Biochemist: The target is L-dopachrome isomerase from Ditrysia.

Target sequence: MPCLKIYTNISSYKIPRDFVDKIIPVLAKAVKKDNNKFICVTTGDCQMSFGGESSEPSVIATLESIGNLGPNENKEIVRELSKHLEKELKVKPHRFFLTFYDLLPYNVAKGGVTIEEIGA

Starting minibinder: MSLEERYVIRDANLIRDALEHRSPTNEQLADMLLDLLKDAGITDVPESELAAVVEKSRDFKKLMEFIIEVLRKRGKGEFVDLVKKVASQ

This is the structural model for those sequences.
Amino acid sequence: MPCLKIYTNISSYKIPRDFVDKIIPVLAKAVKKDNNKFICVTTGDCQMSFGGESSEPSVIATLESIGNLGPNENKEIVRELSKHLEKELKVKPHRFFLTFYDLLPYNVAKGGVTIEEIGA
Amino acid sequence: MSLEERYVIRDANLIRDALEHRSPTNEQLADMLLDLLKDAGITDVPESELAAVVEKSRDFKKLMEFIIEVLRKRGKGEFVDLVKKVASQ
Repeated sequence: MPCLKIYTNISSYKIPRDFVDKIIPVLAKAVKKDNNKFICVTTGDCQMSFGGESSEPSVIATLESIGNLGPNENKEIVRELSKHLEKELKVKPHRFFLTFYDLLPYNVAKGGVTIEEIGA
Repeated sequence: MSLEERYVIRDANLIRDALEHRSPTNEQLADMLLDLLKDAGITDVPESELAAVVEKSRDFKKLMEFIIEVLRKRGKGEFVDLVKKVASQ
């Protein structure tokens, strides 16, 4: 289950209710996994300082995935997400900070078991 | 379609969604109307005027009629058909 966690200083009333759903196809294409493998959560109304500026629309995010987060994949992922965030949330690319976490199967659990336990 | 046109459409849809699903305050609605006008390049309408408009009616179609009137008076006719299309949905 790849997981995208988004924190923003944008007011929650200015984030489309379907934002977390519309971003899934973008993520799936860039990460090269099926749409049904993704979790996305968004937290608006964050008190945020981004490089010493707190009033401009900004996003920090983490992307966690088992695999598909190599150097070249990550370049494409941040490129596509930056376009999407500018289009949907009016966040300029220089106000978007993304960290990637390439996880092993034993680092992830769902349904009371690790993903490693499923793959045996 | 230009970035400004995409933002204006997005802003109009957000206002409709808020009225339908989010129970926004009058201040929140006025702020959302202000964003739409700013994205259309209109910066000379004070938020207090928008607050008065919202206090008069919270009806989405009437709010969009007000927006269309402002767009026309400011020579921003390129956005009028876009807002009309959202208001007709």

Structural biologist: Every effect on binding here is computed from a predicted structure of the interface, so neither structures nor outcomes are measured.

Biochemist: What does glycine in place of the binder's Arg22 do?

Structural biologist: Predicted binding is stronger, making this the running best. The loop arginine hydrogen-bonds to the target backbone at Ser12, Tyr13 and Ile15, but lies against the target's Arg17, another positive charge. Glycine gives up those bonds, while binder Ala18 and Ser23 gain contacts with target Tyr13. Relief of repulsion may outweigh the loss.

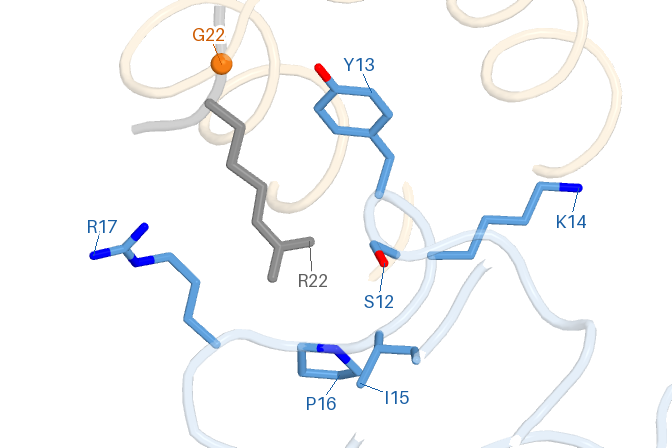
Glycine in place of Arg22 near target Tyr13 and Arg17, with the old side chain gray, the new orange and target residues blue. Here and below, any dashes link polar atoms that lie close in one sampled model; some don't hold up in repeat predictions, and the text doesn't count them.

Biochemist: And glutamate in place of Asp17, with tyrosine in place of Gly22?

Structural biologist: The pair is computed to be unfavorable. Both new residues reach target Arg17, and Tyr22 also meets target Tyr13, but binder Ala18 and Ser23 lose their contacts with that ring. Neither substitution can be blamed alone.

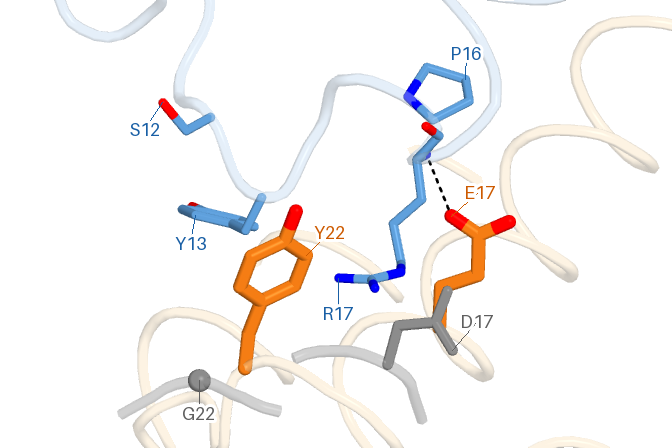
Glutamate in place of Asp17 and tyrosine in place of Gly22, near target Tyr13 and Arg17.

Biochemist: What about arginine in place of Gly22, with alanine in place of Lys85?

Structural biologist: Predicted binding is weaker. Arginine recovers its backbone bonds but again sits beside target Arg17. Binder position 85, in helix 5, has no lasting target contact either way, so the arginine is the likelier cause.

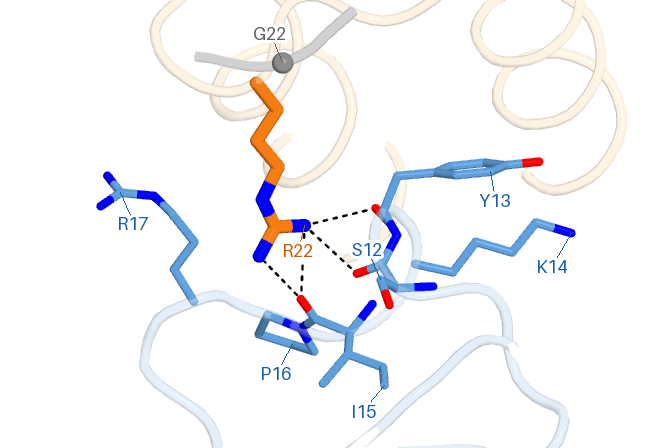
Arginine in place of Gly22, near target Tyr13 and Arg17.

Biochemist: How does asparagine in place of Arg10 fare?

Structural biologist: It is computed to be unfavorable. From helix 1, arginine hydrogen-bonds to the backbone of target Glu88, despite the like charge of target Lys90 nearby. The shorter asparagine makes no consistent contact here, which probably explains the cost.

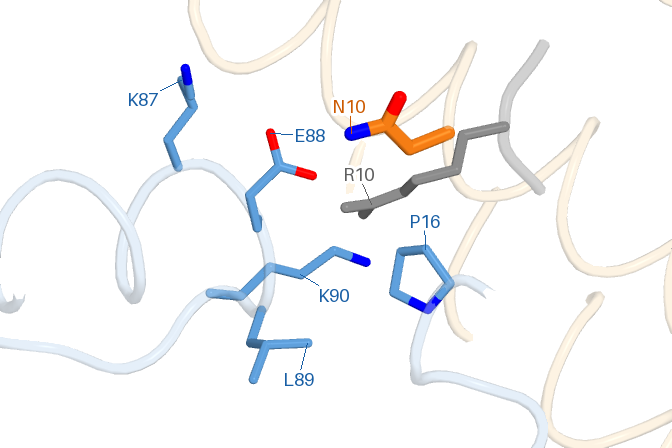
Asparagine in place of Arg10, near target Glu88 and Lys90.

Biochemist: And arginine in place of Met32?

Structural biologist: Predicted binding is far weaker. This helix 2 methionine rests against target Tyr13, whereas the arginine variant cannot be placed reliably on the target. A charge may be poorly tolerated at this hydrophobic contact.

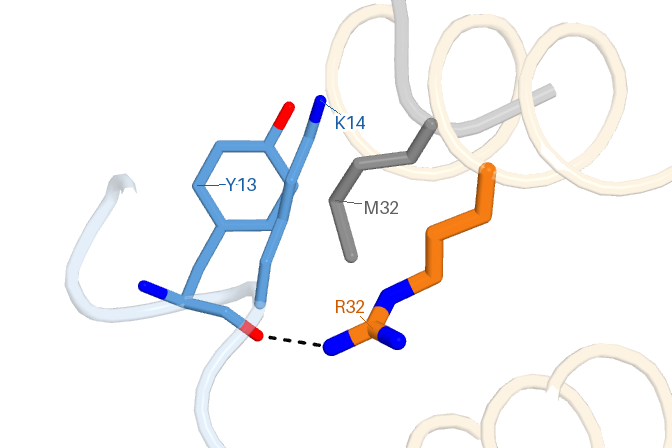
Arginine in place of Met32, near target Tyr13 and Lys14.

Biochemist: What happens with glutamine in place of Leu14?

Structural biologist: The substitution is computed to be unfavorable. Leucine, in helix 1, leans on target Lys14. Glutamine keeps that contact and adds a hydrogen bond to the lysine's backbone, so the contacts do not explain the result.

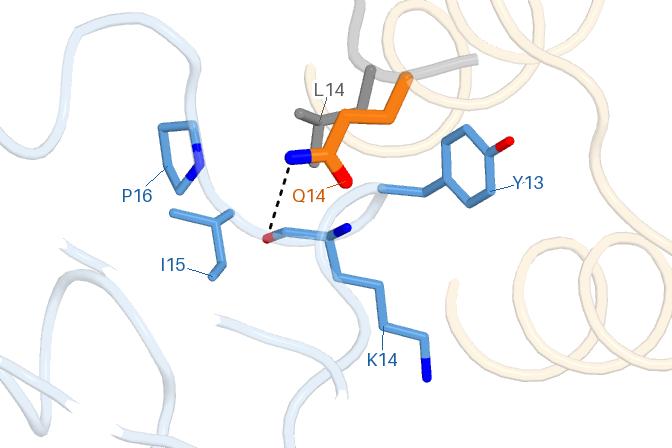
Glutamine in place of Leu14, near target Lys14 and Pro16.

Biochemist: And phenylalanine in place of Tyr7?

Structural biologist: That weakens predicted binding. This helix 1 tyrosine lies against target Lys90 and hydrogen-bonds to the backbone of target Lys87. Phenylalanine touches both lysines but lacks the hydroxyl, suggesting that the bond matters.

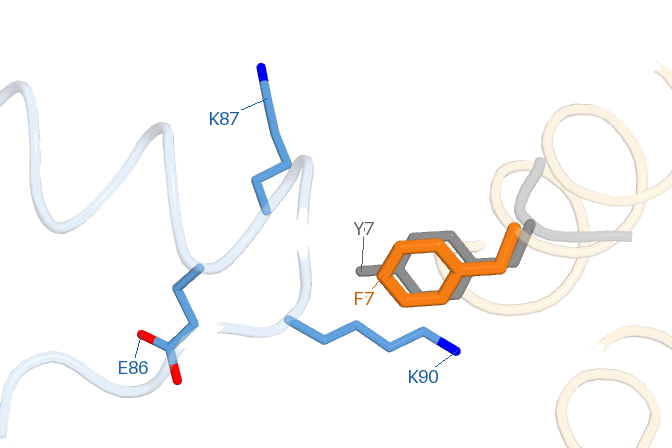
Phenylalanine in place of Tyr7, near target Lys87 and Lys90.

Biochemist: What does proline in place of Arg10 do?

Structural biologist: It is computed to be unfavorable. The bond to target Glu88's backbone disappears, although binder Asp11 gains a salt bridge with target Lys90. Proline may also strain helix 1, since it has no backbone hydrogen to donate.

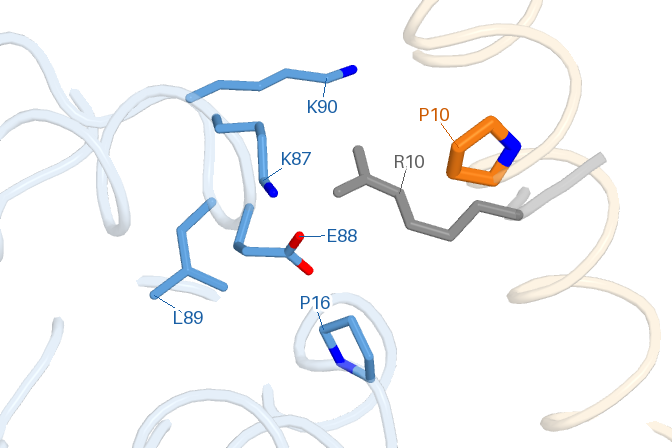
Proline in place of Arg10, near target Glu88 and Lys90.

Biochemist: How about glutamine in place of Asp17?

Structural biologist: Predicted binding is weaker. The helix 1 aspartate only grazes target Arg17, while glutamine bonds to its backbone and also meets target Pro16. As in round two, however, binder Ala18 and Ser23 let go of target Tyr13. A longer side chain may shift the binder away from those contacts.

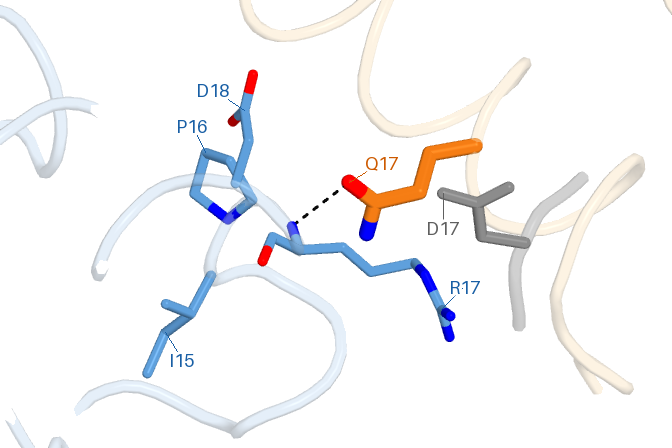
Glutamine in place of Asp17, near target Pro16 and Arg17.

Biochemist: And tyrosine in place of Gln28?

Structural biologist: That is computed to be strongly unfavorable. The helix 2 glutamine sits against target Tyr13, and with tyrosine no dependable binding arrangement emerges. There may be too little room for another ring.

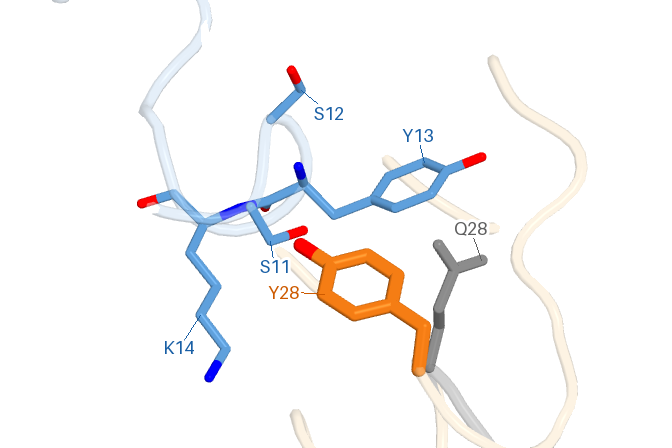
Tyrosine in place of Gln28, laid onto the earlier design's pose near target Tyr13.

Biochemist: What about tyrosine in place of Asp31?

Structural biologist: Predicted binding is much weaker. This helix 2 aspartate forms a salt bridge with target Lys14, which the neutral tyrosine merely brushes. Losing the charge pair is the likely cause.

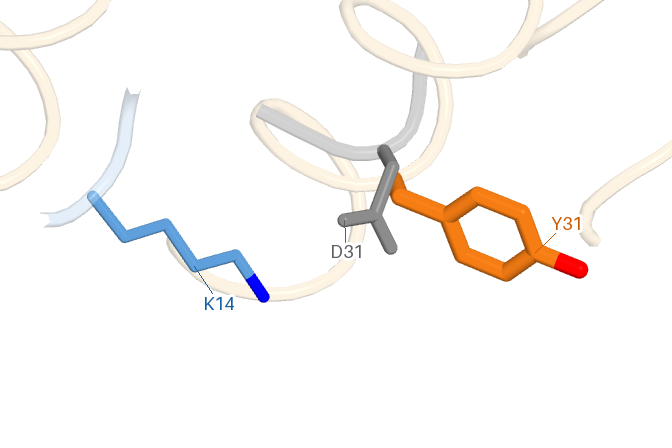
Tyrosine in place of Asp31, near target Lys14.

Biochemist: And tryptophan in place of Tyr7, with asparagine in place of Arg10?

Structural biologist: Together they are computed to be favorable, and both join Gly22 in the running best. Tryptophan stays against target Lys90, with its hydrogen bond going to the target backbone at Glu86 instead of Lys87. Binder position 10 now bonds to that backbone at Lys87 instead of Glu88. Binder Asp11 gains a salt bridge with target Lys90, though some contacts with target Tyr13 are lost. Asparagine alone is unfavorable in round four, so tryptophan appears to make the difference, but whether it needs the asparagine is untested.

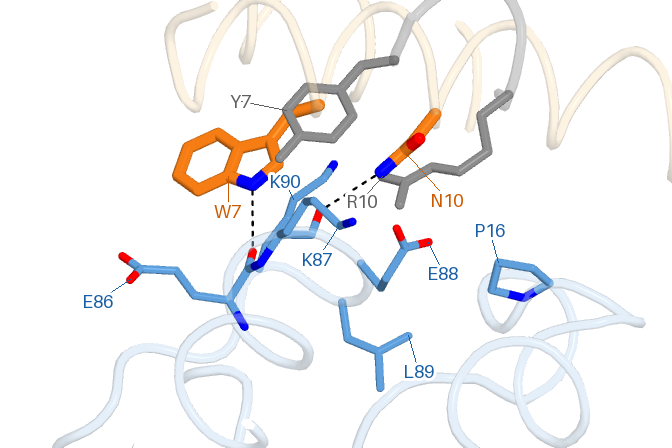
Tryptophan in place of Tyr7 and asparagine in place of Arg10, near target Glu86, Lys87 and Lys90.

Biochemist: What of aspartate in place of Trp7, with tyrosine in place of Gly22?

Structural biologist: Predicted binding is far weaker, and the binder's placement becomes uncertain. Aspartate removes the ring that lies on target Lys90, while tyrosine adds bulk where glycine scarcely reaches target Arg17. Either could be responsible.

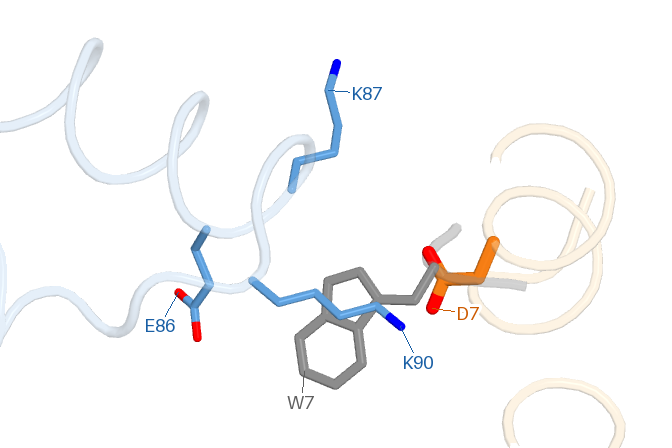
Aspartate in place of Trp7, near target Glu86 and Lys90.

Biochemist: How does glutamine in place of Asp39 fare?

Structural biologist: It is computed to be highly unfavorable. The helix 2 aspartate both touches target Lys90 and forms a salt bridge with it. Glutamine keeps only the touch, which points to the charge as the important part.

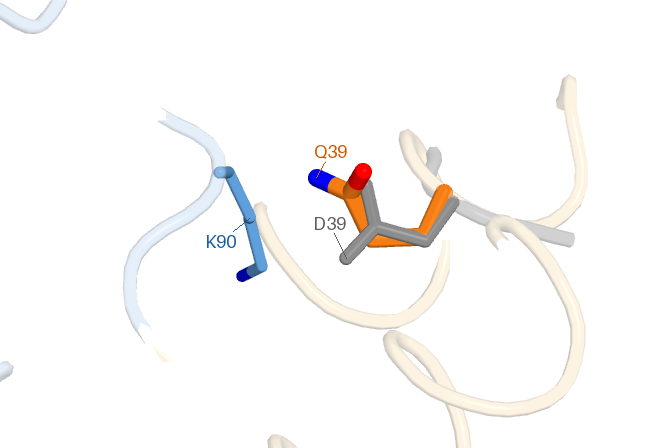
Glutamine in place of Asp39, near target Lys90.

Biochemist: And leucine in place of Asp31?

Structural biologist: Predicted binding weakens sharply. In the running best, aspartate hydrogen-bonds to target Tyr13 and pairs with target Lys14. Leucine does neither and only skims the ring. Together with the tyrosine result, this suggests the site needs an acid.

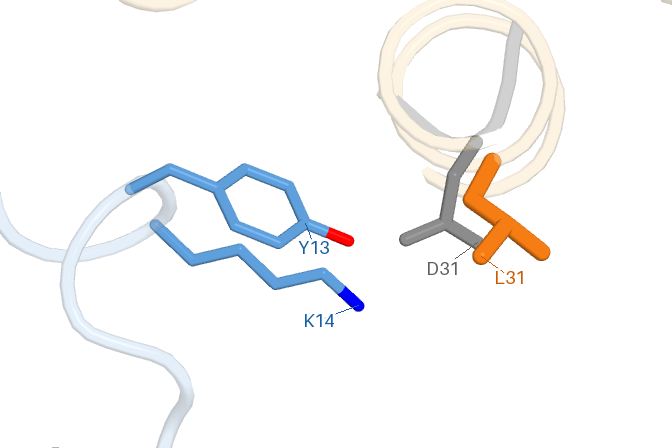
Leucine in place of Asp31, near target Tyr13 and Lys14.

Biochemist: What does lysine in place of Asp39 do?

Structural biologist: It is computed to be strongly unfavorable. Lysine still lies against target Lys90 but cannot form the salt bridge. Neutral and positive replacements both fare badly, again implicating the missing negative charge.

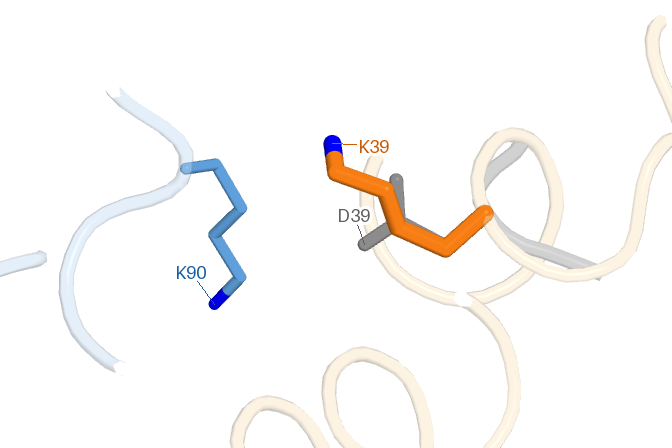
Lysine in place of Asp39, near target Lys90.

Biochemist: And phenylalanine in place of Trp7?

Structural biologist: Predicted binding is much weaker, with no trustworthy pose to inspect. Phenylalanine offers target Lys90 a smaller ring and cannot donate tryptophan's hydrogen bond to the backbone of target Glu86. As in round seven, a ring alone seems insufficient.

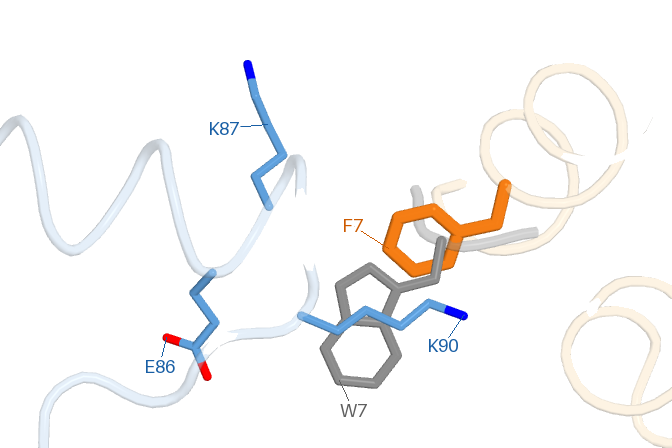
Phenylalanine in place of Trp7, near target Glu86 and Lys90.

Biochemist: What about asparagine in place of Leu14?

Structural biologist: Predicted binding is stronger, and this becomes the running best. Leucine touches target Lys14 and Pro16, whereas asparagine keeps the lysine contact and bonds to its backbone. Binder Asn10 switches from target Lys87 to the backbone and side chain of target Glu88, and binder Ala18 regains target Tyr13, though binder His21 loses a backbone bond to target Arg17. Glutamine bonds to the same backbone in round six yet is unfavorable, so asparagine's shorter reach or its changed neighbors may be what matters.

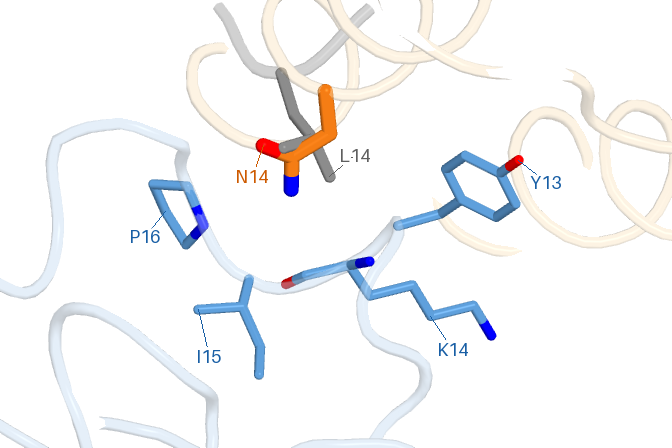
Asparagine in place of Leu14, near target Lys14 and Pro16.

Biochemist: Which design is best overall?

Structural biologist: The one carrying Trp7, Asn10, Asn14 and Gly22. Its predicted binding is far stronger than the starting design's, and its interface is modelled with confidence.

Its sequence: MSLEERWVINDANNIRDALEHGSPTNEQLADMLLDLLKDAGITDVPESELAAVVEKSRDFKKLMEFIIEVLRKRGKGEFVDLVKKVASQ

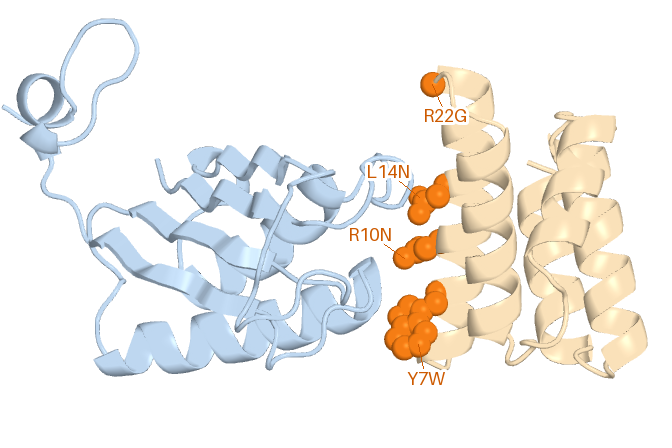
The whole final complex, with the target pale blue, the binder pale orange and side chains that differ from the start as orange spheres.

Biochemist: So what does this target want from a binder?

Structural biologist: The predictions favor acids facing its lysines: binder Asp31 and Asp35 at target Lys14, and binder Asp11 and Asp39 at target Lys90. Of these, only Asp31 and Asp39 are tested, and every replacement is very costly.

On binder helix 1, they favor a ring that can donate a hydrogen bond at position 7, with tryptophan best alongside Asn10, and, in that setting, a short amide at 14. Binder Gln28 and Met32 are worth keeping against target Tyr13, and glycine suits the loop at 22.

They argue against phenylalanine at binder position 7, proline at 10, longer side chains at 17, tyrosine at 28 and arginine at 32, and probably against bulk or positive charge at 22, beside target Arg17.